Student: What surface does this antibody Fv cover on its target, Topoisomerase I damage affected protein 2 from Komagataella?

Tutor: An acidic loop and the helix that follows it. Structures and outcomes here are all computed, with no experiment behind them.

Student: The target sequence is: MKIEETKQINIESLPLEKDLLVEKIKSAVEDPELELGPELVKKLISEILGELTSKSSLHKFFVNVVRIQGVEGDNLNICNTSGGHWDQHKDGLLNFKVEVEGGILMVSIVWLRSQ

The starting binder is: VH: EVQLQQSGPELVQPGASVKISCKTSGYRVPKLVIHWVKQSHGKSLEWIGGIQLKNGKTSYKQSFKDKATLTVDKSSSTAYMELNSLTSEDSAVYYCATKSLRYWGQGTLVTVSA VL: DILLTQSPAILSVSPGERVSFSCRASQSLILSLHWFQQRINGSPRLLIEYGDLLRSGIPSRFSGSGSGTDFTLTINSVESEDIADYYCQQRDPYSMTFGSGTKLEIK

The two are predicted to dock like this:
């Protein structure tokens, strides 16, 4: 398993330590009771959002996960590009590429300060 | 595919202890977590705790920490739950379950006689 | 402490009717609500995970919906084998709780 941070915007405004999110990603994908599939993705989203909302009631959060399976050994070029119209000092984005046995998870995390 | 076979019914006196077994079969991954669930007559289900077959690591619901003790025997792929200091409030059906509660044992009736 | 309130306690329907089971959480849940069936003298049976993911082997007449604090299990056309108690369940990383249950009866 390999976790690569592929983009960050305004990371200093993230309301928790980034490493907590990395640990939630590891915990979900290493869960011995779940296989790569829609249940694992929903658990991952639930745990990331749970951690974020426990640290801040002043933000809205959005988490998107793309699960890619069944494509190994080919030259697969996958790009995930995100954009937003937001407050450049309060809001931000963090993207991960997570390589696991059987596939790839592209994880996008957005935080927006709601006031 | 996983199957869970629990030990048979127990009739015990107040203050005693009881040990319930849950034997796993058909599974091939030693990473399974065995969860234990209580169901009192006419009431809902209550999670007690869980134990990892691989390493015996446990987690407990706070209200059960002093009531239940979870152990495993790796060689027989069997999980155990011991209930101590039994009272009438401990009379219930107890289930084991695994793989995120996807597979359940048949239940073990424990009756604590007055 | 997340409380799950199921209502009503008893649903009485005729065969072939559409029935819906309600589960309300005391706090907003994030994709972590699940549904179980328990027939008389049977063990609980997982029907739906994470709100709307139907378990393998469960008839397609079962479905789940909802988000936040309000969740629904639906049986599109009730069959006699569906007579059972139905429980919702949540899996917060720090706790695991079940609802009080709804009994399904045939009129």
């Amino acid at each position: 398993m390999k976790i690569e941070e592929t983009k960050q915007i305004n990371i200093e405004s993230l309301p928790l330590e980034k490493d907590l999110l990395v640990e939630k990603i590891k915990s979900a994908v290493e869960d011995p009771e779940l296989e790569l599939g829609p249940e694992l993705v929903k658990k991952l989203i639930s745990e990331i959002l749970g951690e974020l909302t426990s640290k801040s009631s002043l933000h809205k959060f959005f988490v998107n996960v793309v699960r890619i399976q069944g494509v190994e050994g080919d030259n697969l070029n996958i790009c995930n590009t995100s954009g937003g119209h937001w407050d450049q000092h309060k809001d931000g984005l963090l993207n991960f590429k997570v390589e696991v046995e059987g596939g790839i998870l592209m994880v996008s995390i957005v935080w927006l300060r709601s006031q | 595919e996983v199957q869970l076979q629990q030990s048979g019914p127990e009739l015990v006196q107040p203050g005693a202890s009881v040990k319930i077994s849950c034997k796993t079969s058909g599974y091939r991954v030693p990473k399974l977590v065995i969860h234990w669930v209580k169901q009192s007559h006419g009431k809902s289900l209550e999670w007690i705790g869980g134990i990892q077959l691989k390493n015996g690591k446990t987690s407990y619901k706070q209200s059960f920490k002093d009531k239940a003790t979870l152990t495993v025997d790796k060689s027989s792929s069997t999980a155990y739950m011991e209930l101590n200091s039994l009272t009438s409030e401990d009379s219930a059906v107890y289930y084991c379950a695994t793989k995120s509660l996807r597979y359940w044992g048949q239940g073990t009736l424990v009756t604590v006689s007055a | 402490d997340i409380l799950l309130t199921q209502s009503p306690a008893i649903l009485s329907v005729s065969p072939g009717e559409r029935v819906s089971f309600s589960c309300r959480a005391s706090q907003s849940l994030i994709l972590s609500l699940h549904w179980f069936q328990q027939r008389i003298n049977g063990s609980p049976r997982l029907l739906i995970e994470y709100g709307d993911l139907l378990r393998s082997g469960i008839p397609s007449r079962f479905s789940g919906s909802g988000s936040g604090t309000d969740f629904t299990l639906t049986i599109n056309s009730v069959e006699s084998e569906d007579i059972a108690d139905y429980y919702c369940q949540q899996r917060d990383p720090y706790s695991m709780t079940f609802g009080s249950g709804t009994k399904l009866e045939i009129k």

How do they meet?

Tutor: Numbering is sequential along each chain, with H: for heavy, L: for light and no prefix for the target. H:V33, H:K99 and H:S100 gather around E33 in the loop. The light chain's CDR-L1 and CDR-L2 lie along the helix, from P38 to L49.

Student: Is the variant with H:K31N and L:Y50E a weaker or stronger partner?

Tutor: Much weaker, by prediction, with no reliable placement on the target. H:K31 only grazes P32, whereas L:Y50 lies against E39, K42 and K43. Swapping its ring for an acid near E39 is the likelier cause, though the changes aren't separated. The start remains the running best.

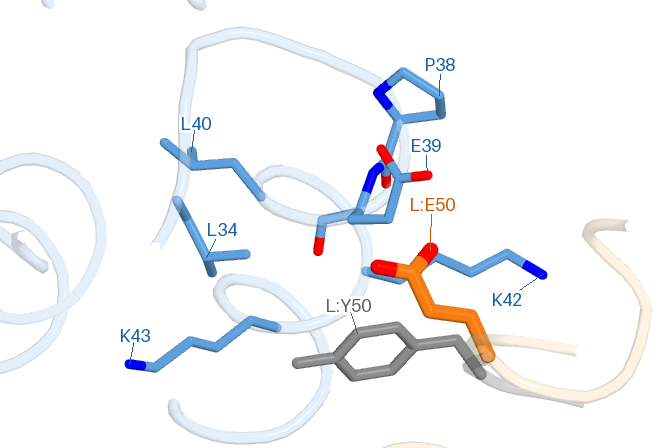
L:Y50E overlaid on the earlier pose near E39, K42 and K43, with the old side chain gray, the new one orange and target residues blue. Throughout, dashed lines are the polar contacts of just the one model drawn; the text follows the consensus of the predictions, so the two can differ.

Student: What happens to binding with L:D92L?

Tutor: It is predicted to improve, making this candidate the running best. Neither residue at this CDR-L3 position touches the target steadily, so the effect looks indirect, perhaps from removing negative charge near an acid-rich surface. H:H35 now rests against E33, the backbone hydrogen bond with S46 passes from L:I30 to L:L31, and L:Y50 loses its backbone hydrogen bond with K42.

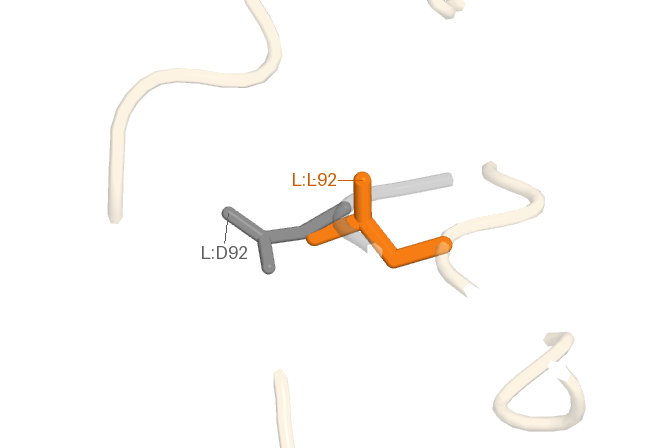
L:D92L, with no target residue close enough to draw.

Student: Which way does affinity move with L:Y50R?

Tutor: Sharply downward in the prediction, and no dependable pose emerges. Arginine might pair with E39, but it also brings positive charge toward K42 and K43. A flat ring probably suits the hydrocarbon stems of those side chains better than either charge does.

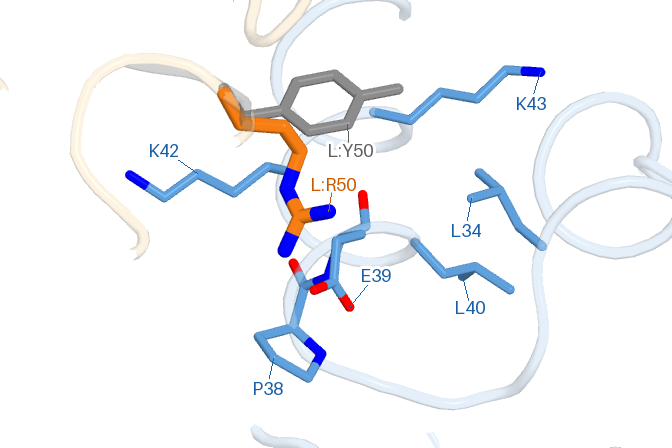
L:Y50R overlaid on the earlier pose near E39, K42 and K43.

Student: True or false: with H:R102Q, L:L31E and L:Y50F, the binder falls short of the running best.

Tutor: True, it is expected to bind less well. Glutamine gives up H:R102's salt bridge with E39. L:E31 forms one with K42 but loses leucine's contact with I45 and backbone hydrogen bond with S46, while L:S32 gains a hydrogen bond to S46. L:F50 keeps tyrosine's contacts, which suggests the ring does that work.

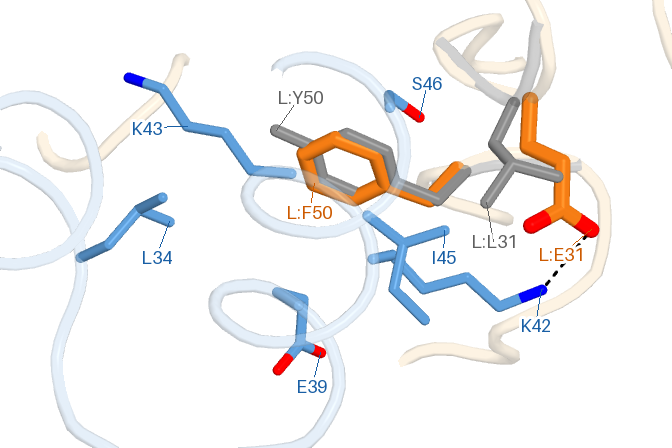
L:Y50F and L:L31E near E39, K42, K43, I45 and S46.

Student: What's the outcome of L:L31E alone?

Tutor: A large predicted reduction. Again glutamate pairs with K42 and lets go of I45 and S46. New hydrogen bonds, from H:R102 to E33's backbone and between L:Y50 and K42, don't rescue it. An exposed salt bridge seems poor compensation for hydrophobic cover over I45. The contacts don't explain why the previous candidate suffers less.

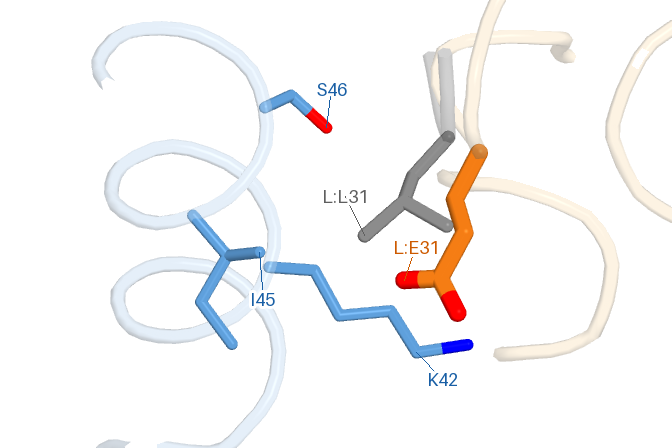
L:L31E beside K42, I45 and S46.

Student: Tell me whether H:S100D with L:L53F binds better or worse than the running best.

Tutor: Far worse, as modelled, with no trustworthy pose. H:S100 makes a backbone hydrogen bond with E33, so aspartate there could be repelled. L:L53 nestles against P38, E39 and K42, where phenylalanine may be too bulky. Either could be responsible.

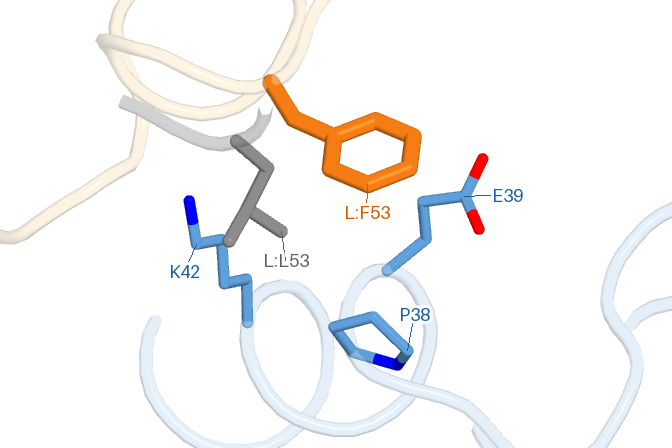
L:L53F beside P38, E39 and K42.

Student: Is the L:L53Q variant a weaker or stronger partner?

Tutor: Much weaker, the prediction says, and its position on the target becomes uncertain. This single change shows that L:L53 matters. The ring of P38 and the stems of E39 and K42 offer a nonpolar patch, which a polar amide presumably fits poorly.

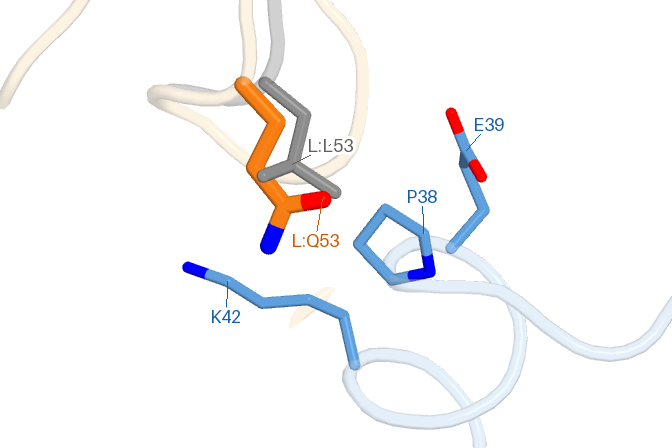
L:L53Q overlaid on the earlier pose near P38, E39 and K42.

Student: What happens to binding with L:Y50L and L:L53I?

Tutor: It is predicted to deteriorate badly, leaving no convincing pose. Both replacements are hydrophobic, but one removes the ring lying over E39, K42 and K43, and the other moves a branch point next to P38. Shape probably matters too, though the blame can't be divided. The L:D92L design is still the running best.

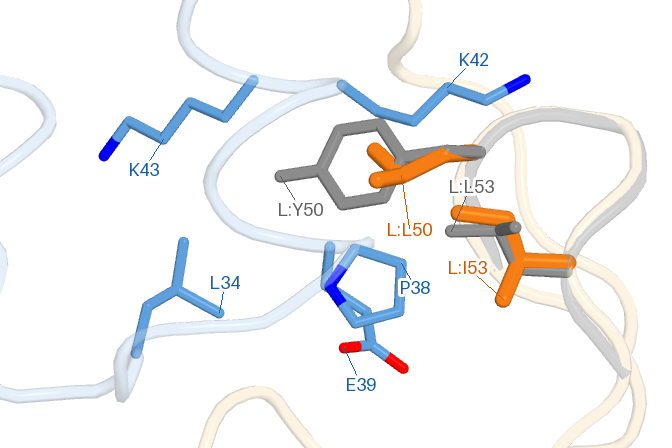
L:Y50L and L:L53I overlaid on the earlier pose near P38, E39, K42 and K43.

Student: Which way does affinity move with H:S100K and L:L31Y?

Tutor: Upward, by prediction, and both changes join the running best. Where serine offered a backbone hydrogen bond with E33, H:K100 forms salt bridges with D31 and E33 and lies against E33 and L34, despite approaching the like-charged K43. L:Y31 keeps leucine's contacts with K42, I45 and S46.

Around the loop, H:K31 settles against P32, H:K99 against E33, and H:V33 gains a backbone hydrogen bond with E33. H:H35 leaves E33, and H:R102 leaves E39. Lysine's match to the acidic loop is an appealing explanation, but tyrosine may contribute too.

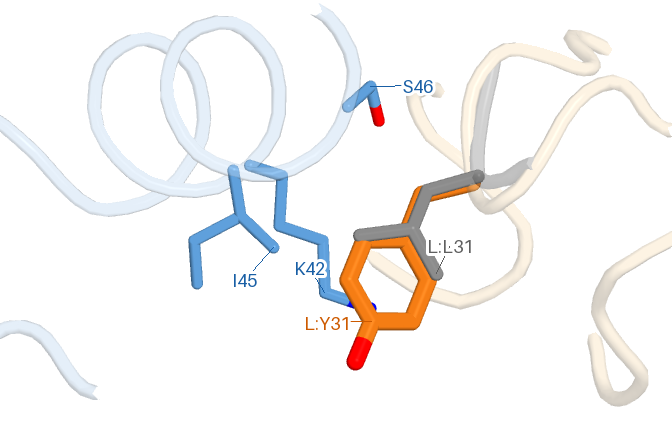
L:L31Y beside K42, I45 and S46.

Student: True or false: with L:L29V and L:M96F, the binder falls short of the running best.

Tutor: True, its predicted binding is weaker. Position L:29 only brushes S46 with either residue, and L:96 has no lasting target contact. Around E33, H:H35 and H:K100 gain hydrogen bonds, while H:V33 loses its backbone hydrogen bond and H:K99 its packing. Any effect is probably passed through the binder's own structure.

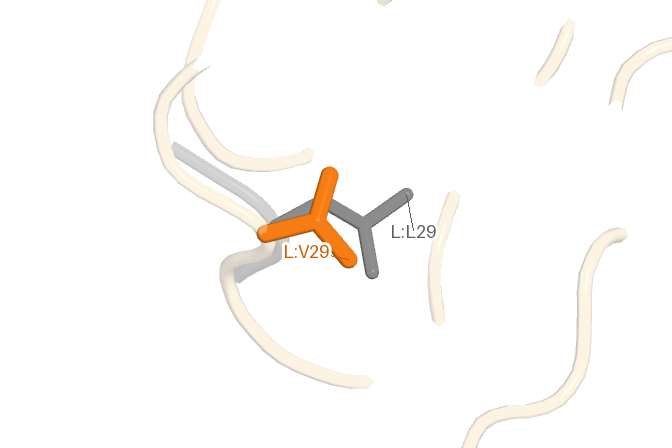
L:L29V, with no target residue near enough to show.

Student: What's the outcome of L:L29V with L:Y94L?

Tutor: No meaningful shift is predicted, so the running best stays. L:V29 still skims S46, and L:94 stays clear of the target before and after. Valine seems tolerated, which points to L:M96F as the likelier trouble in the previous candidate.

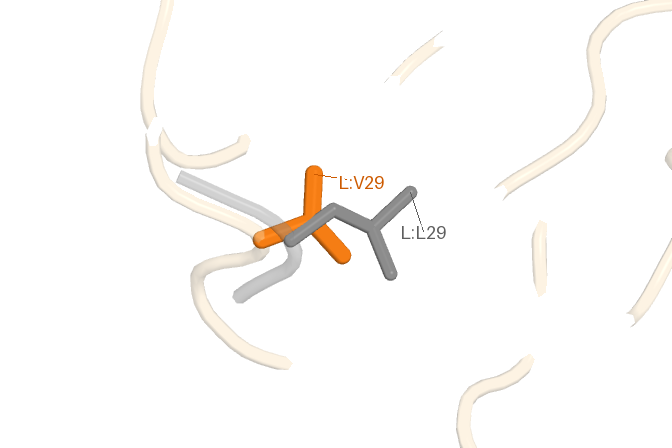
L:L29V, drawn without target residues because none is close enough.

Student: Tell me whether L:I30T with L:L53K binds better or worse.

Tutor: Far worse in the prediction, with no settled pose. L:I30 rests on S46 and L49, and threonine offers L49 less hydrophobic surface. Lysine at L:53 puts a charge on the P38 patch, beside K42. That fits the glutamine result, although both changes may hurt.

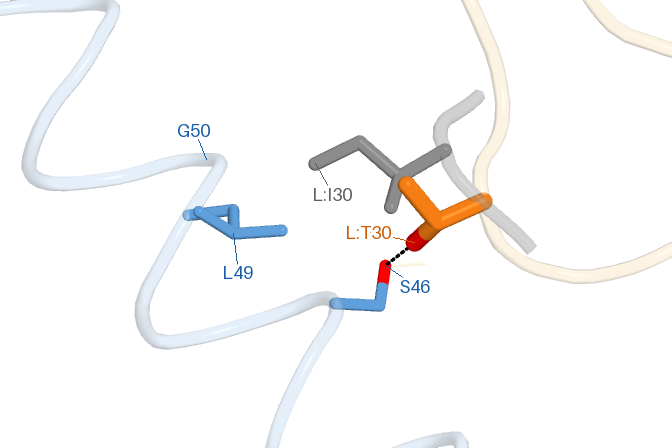
L:I30T beside S46, L49 and G50.

Student: Is the H:K99H variant a weaker or stronger partner?

Tutor: Much weaker, as computed, and it can't be placed with confidence. H:K99 lies against E33, shares a backbone hydrogen bond with it and forms a salt bridge with E35. Histidine is shorter and mostly uncharged, so it probably can't serve both glutamates.

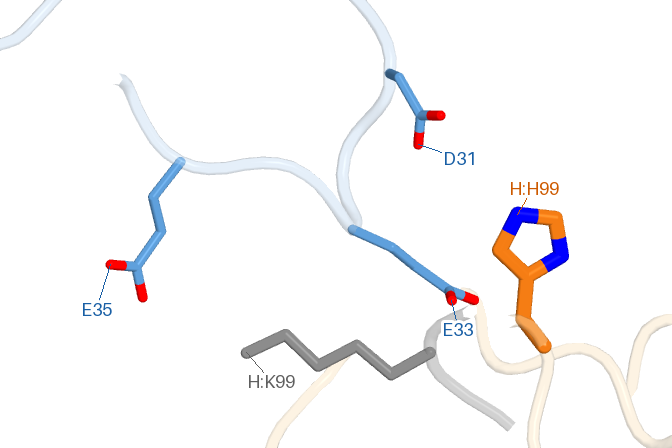
H:K99H beside D31, E33 and E35.

Student: What happens to binding with H:Q52K, L:L29V and L:M96F?

Tutor: It is expected to deteriorate steeply, and no credible pose remains. The light-chain pair already does harm, but adding H:Q52K deepens the loss. H:Q52 has no steady target contact, so the contacts don't say why. Extra positive charge evidently isn't a general remedy.

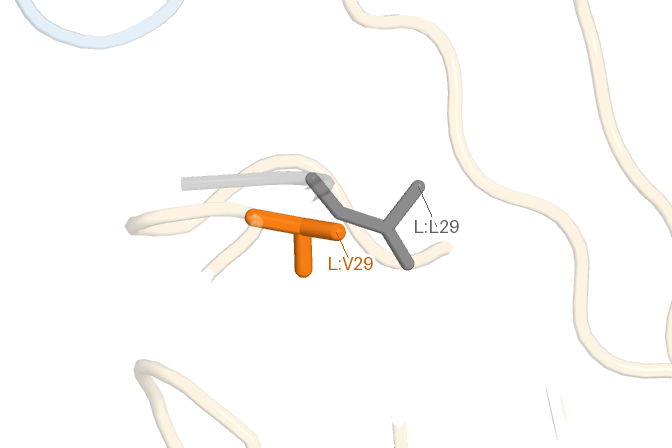
L:L29V, with no target residue within drawing distance.

Student: Which way does affinity move with H:P30E, H:I34T and L:P93S?

Tutor: Upward in the model, and all three enter the running best. None of these positions holds a target contact before or after, but L:L92 now rests against S46. Replacing the neighboring proline may let CDR-L3 settle differently, though no single change can be credited.

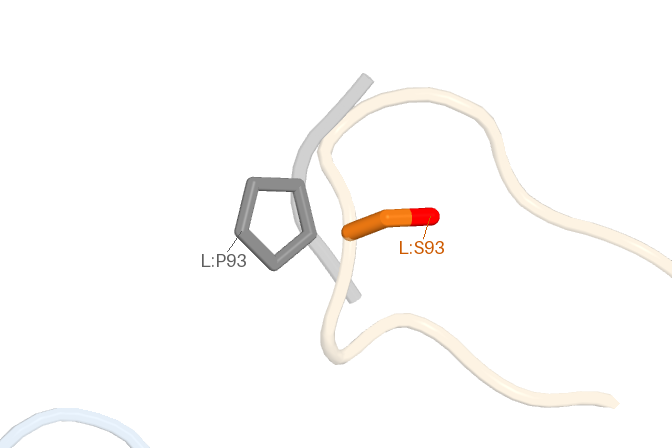
L:P93S, with no target residue close enough to appear.

Student: True or false: with L:L29I, L:S32N and L:L92Q, the binder falls short of the running best.

Tutor: False, it is predicted to bind about as well, and the running best is kept. L:I29 loses a faint touch on S46, and L:N32 grazes S46 as serine did. L:Q92 trades leucine's packing on S46 for glancing contact with S46 and G50. This edge seems forgiving, and the earlier gain at L:92 may owe more to losing aspartate than to gaining leucine.

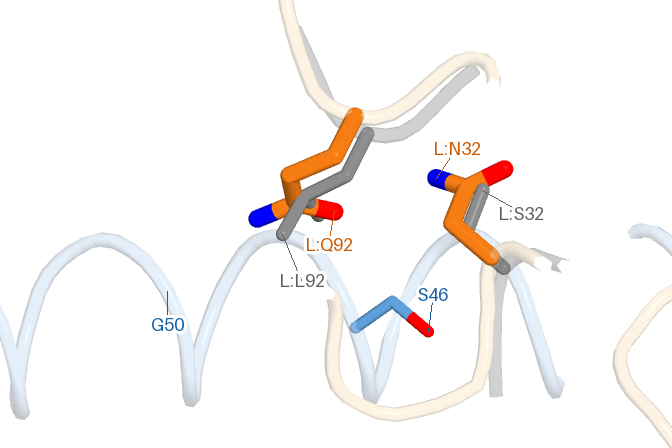
L:L92Q and L:S32N near S46 and G50.

Student: What's the outcome of H:K99R with H:R102Y?

Tutor: A large reduction in predicted binding. H:K99 and H:R102 both form salt bridges with E35 in the running best, and both bridges vanish. H:R99 keeps the backbone hydrogen bond with E33 but no longer packs against it, and H:Y102 has no stable contact. A new hydrogen bond from H:T98 to E33 doesn't compensate. Leaving E35 unpaired is a plausible cause, though the changes aren't tested apart.

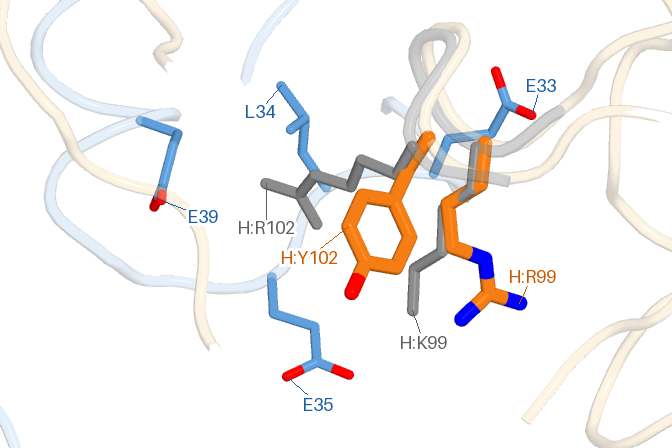
H:K99R and H:R102Y near E33, L34, E35 and E39.

Student: Which design is best overall?

Tutor: The one carrying H:P30E, H:I34T, H:S100K, L:L31Y, L:D92L and L:P93S. It has a confidently modelled interface and far better predicted binding than the start.

Its sequence is: VH: EVQLQQSGPELVQPGASVKISCKTSGYRVEKLVTHWVKQSHGKSLEWIGGIQLKNGKTSYKQSFKDKATLTVDKSSSTAYMELNSLTSEDSAVYYCATKKLRYWGQGTLVTVSA VL: DILLTQSPAILSVSPGERVSFSCRASQSLIYSLHWFQQRINGSPRLLIEYGDLLRSGIPSRFSGSGSGTDFTLTINSVESEDIADYYCQQRLSYSMTFGSGTKLEIK

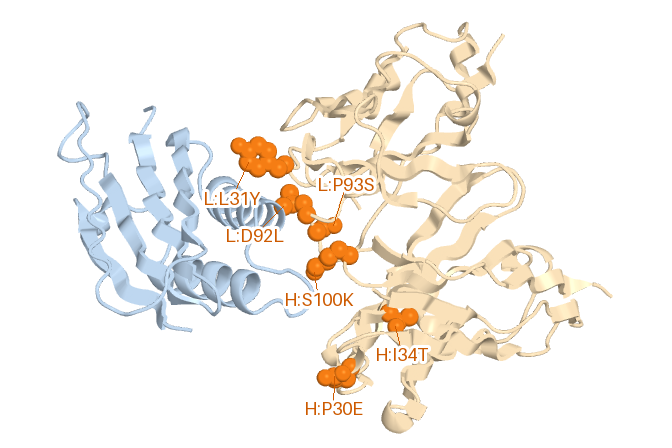
The final complex, with the target pale blue, the binder pale orange and side chains that differ from the start as orange spheres.

Student: So what does this target want from a binder?

Tutor: At the loop, the predictions favor long, positive side chains in particular places: lysine at H:99 for E33 and E35, lysine at H:100 for D31 and E33, and arginine at H:102 for E35, with H:L32 and H:V33 resting against E33.

Along the helix they favor well-shaped hydrophobic contact, even against charged residues: an aromatic ring at L:50, leucine at L:53, leucine or tyrosine at L:31 over I45, and isoleucine at L:30 against L49. L:D52 supplies a salt bridge to K42 throughout the improved design's packing there.

They argue against either charge at L:50, a polar residue at L:53, glutamate at L:31, aspartate at L:92 and histidine at H:99. Above all, they favor keeping the packing on the helix over trading it for another salt bridge.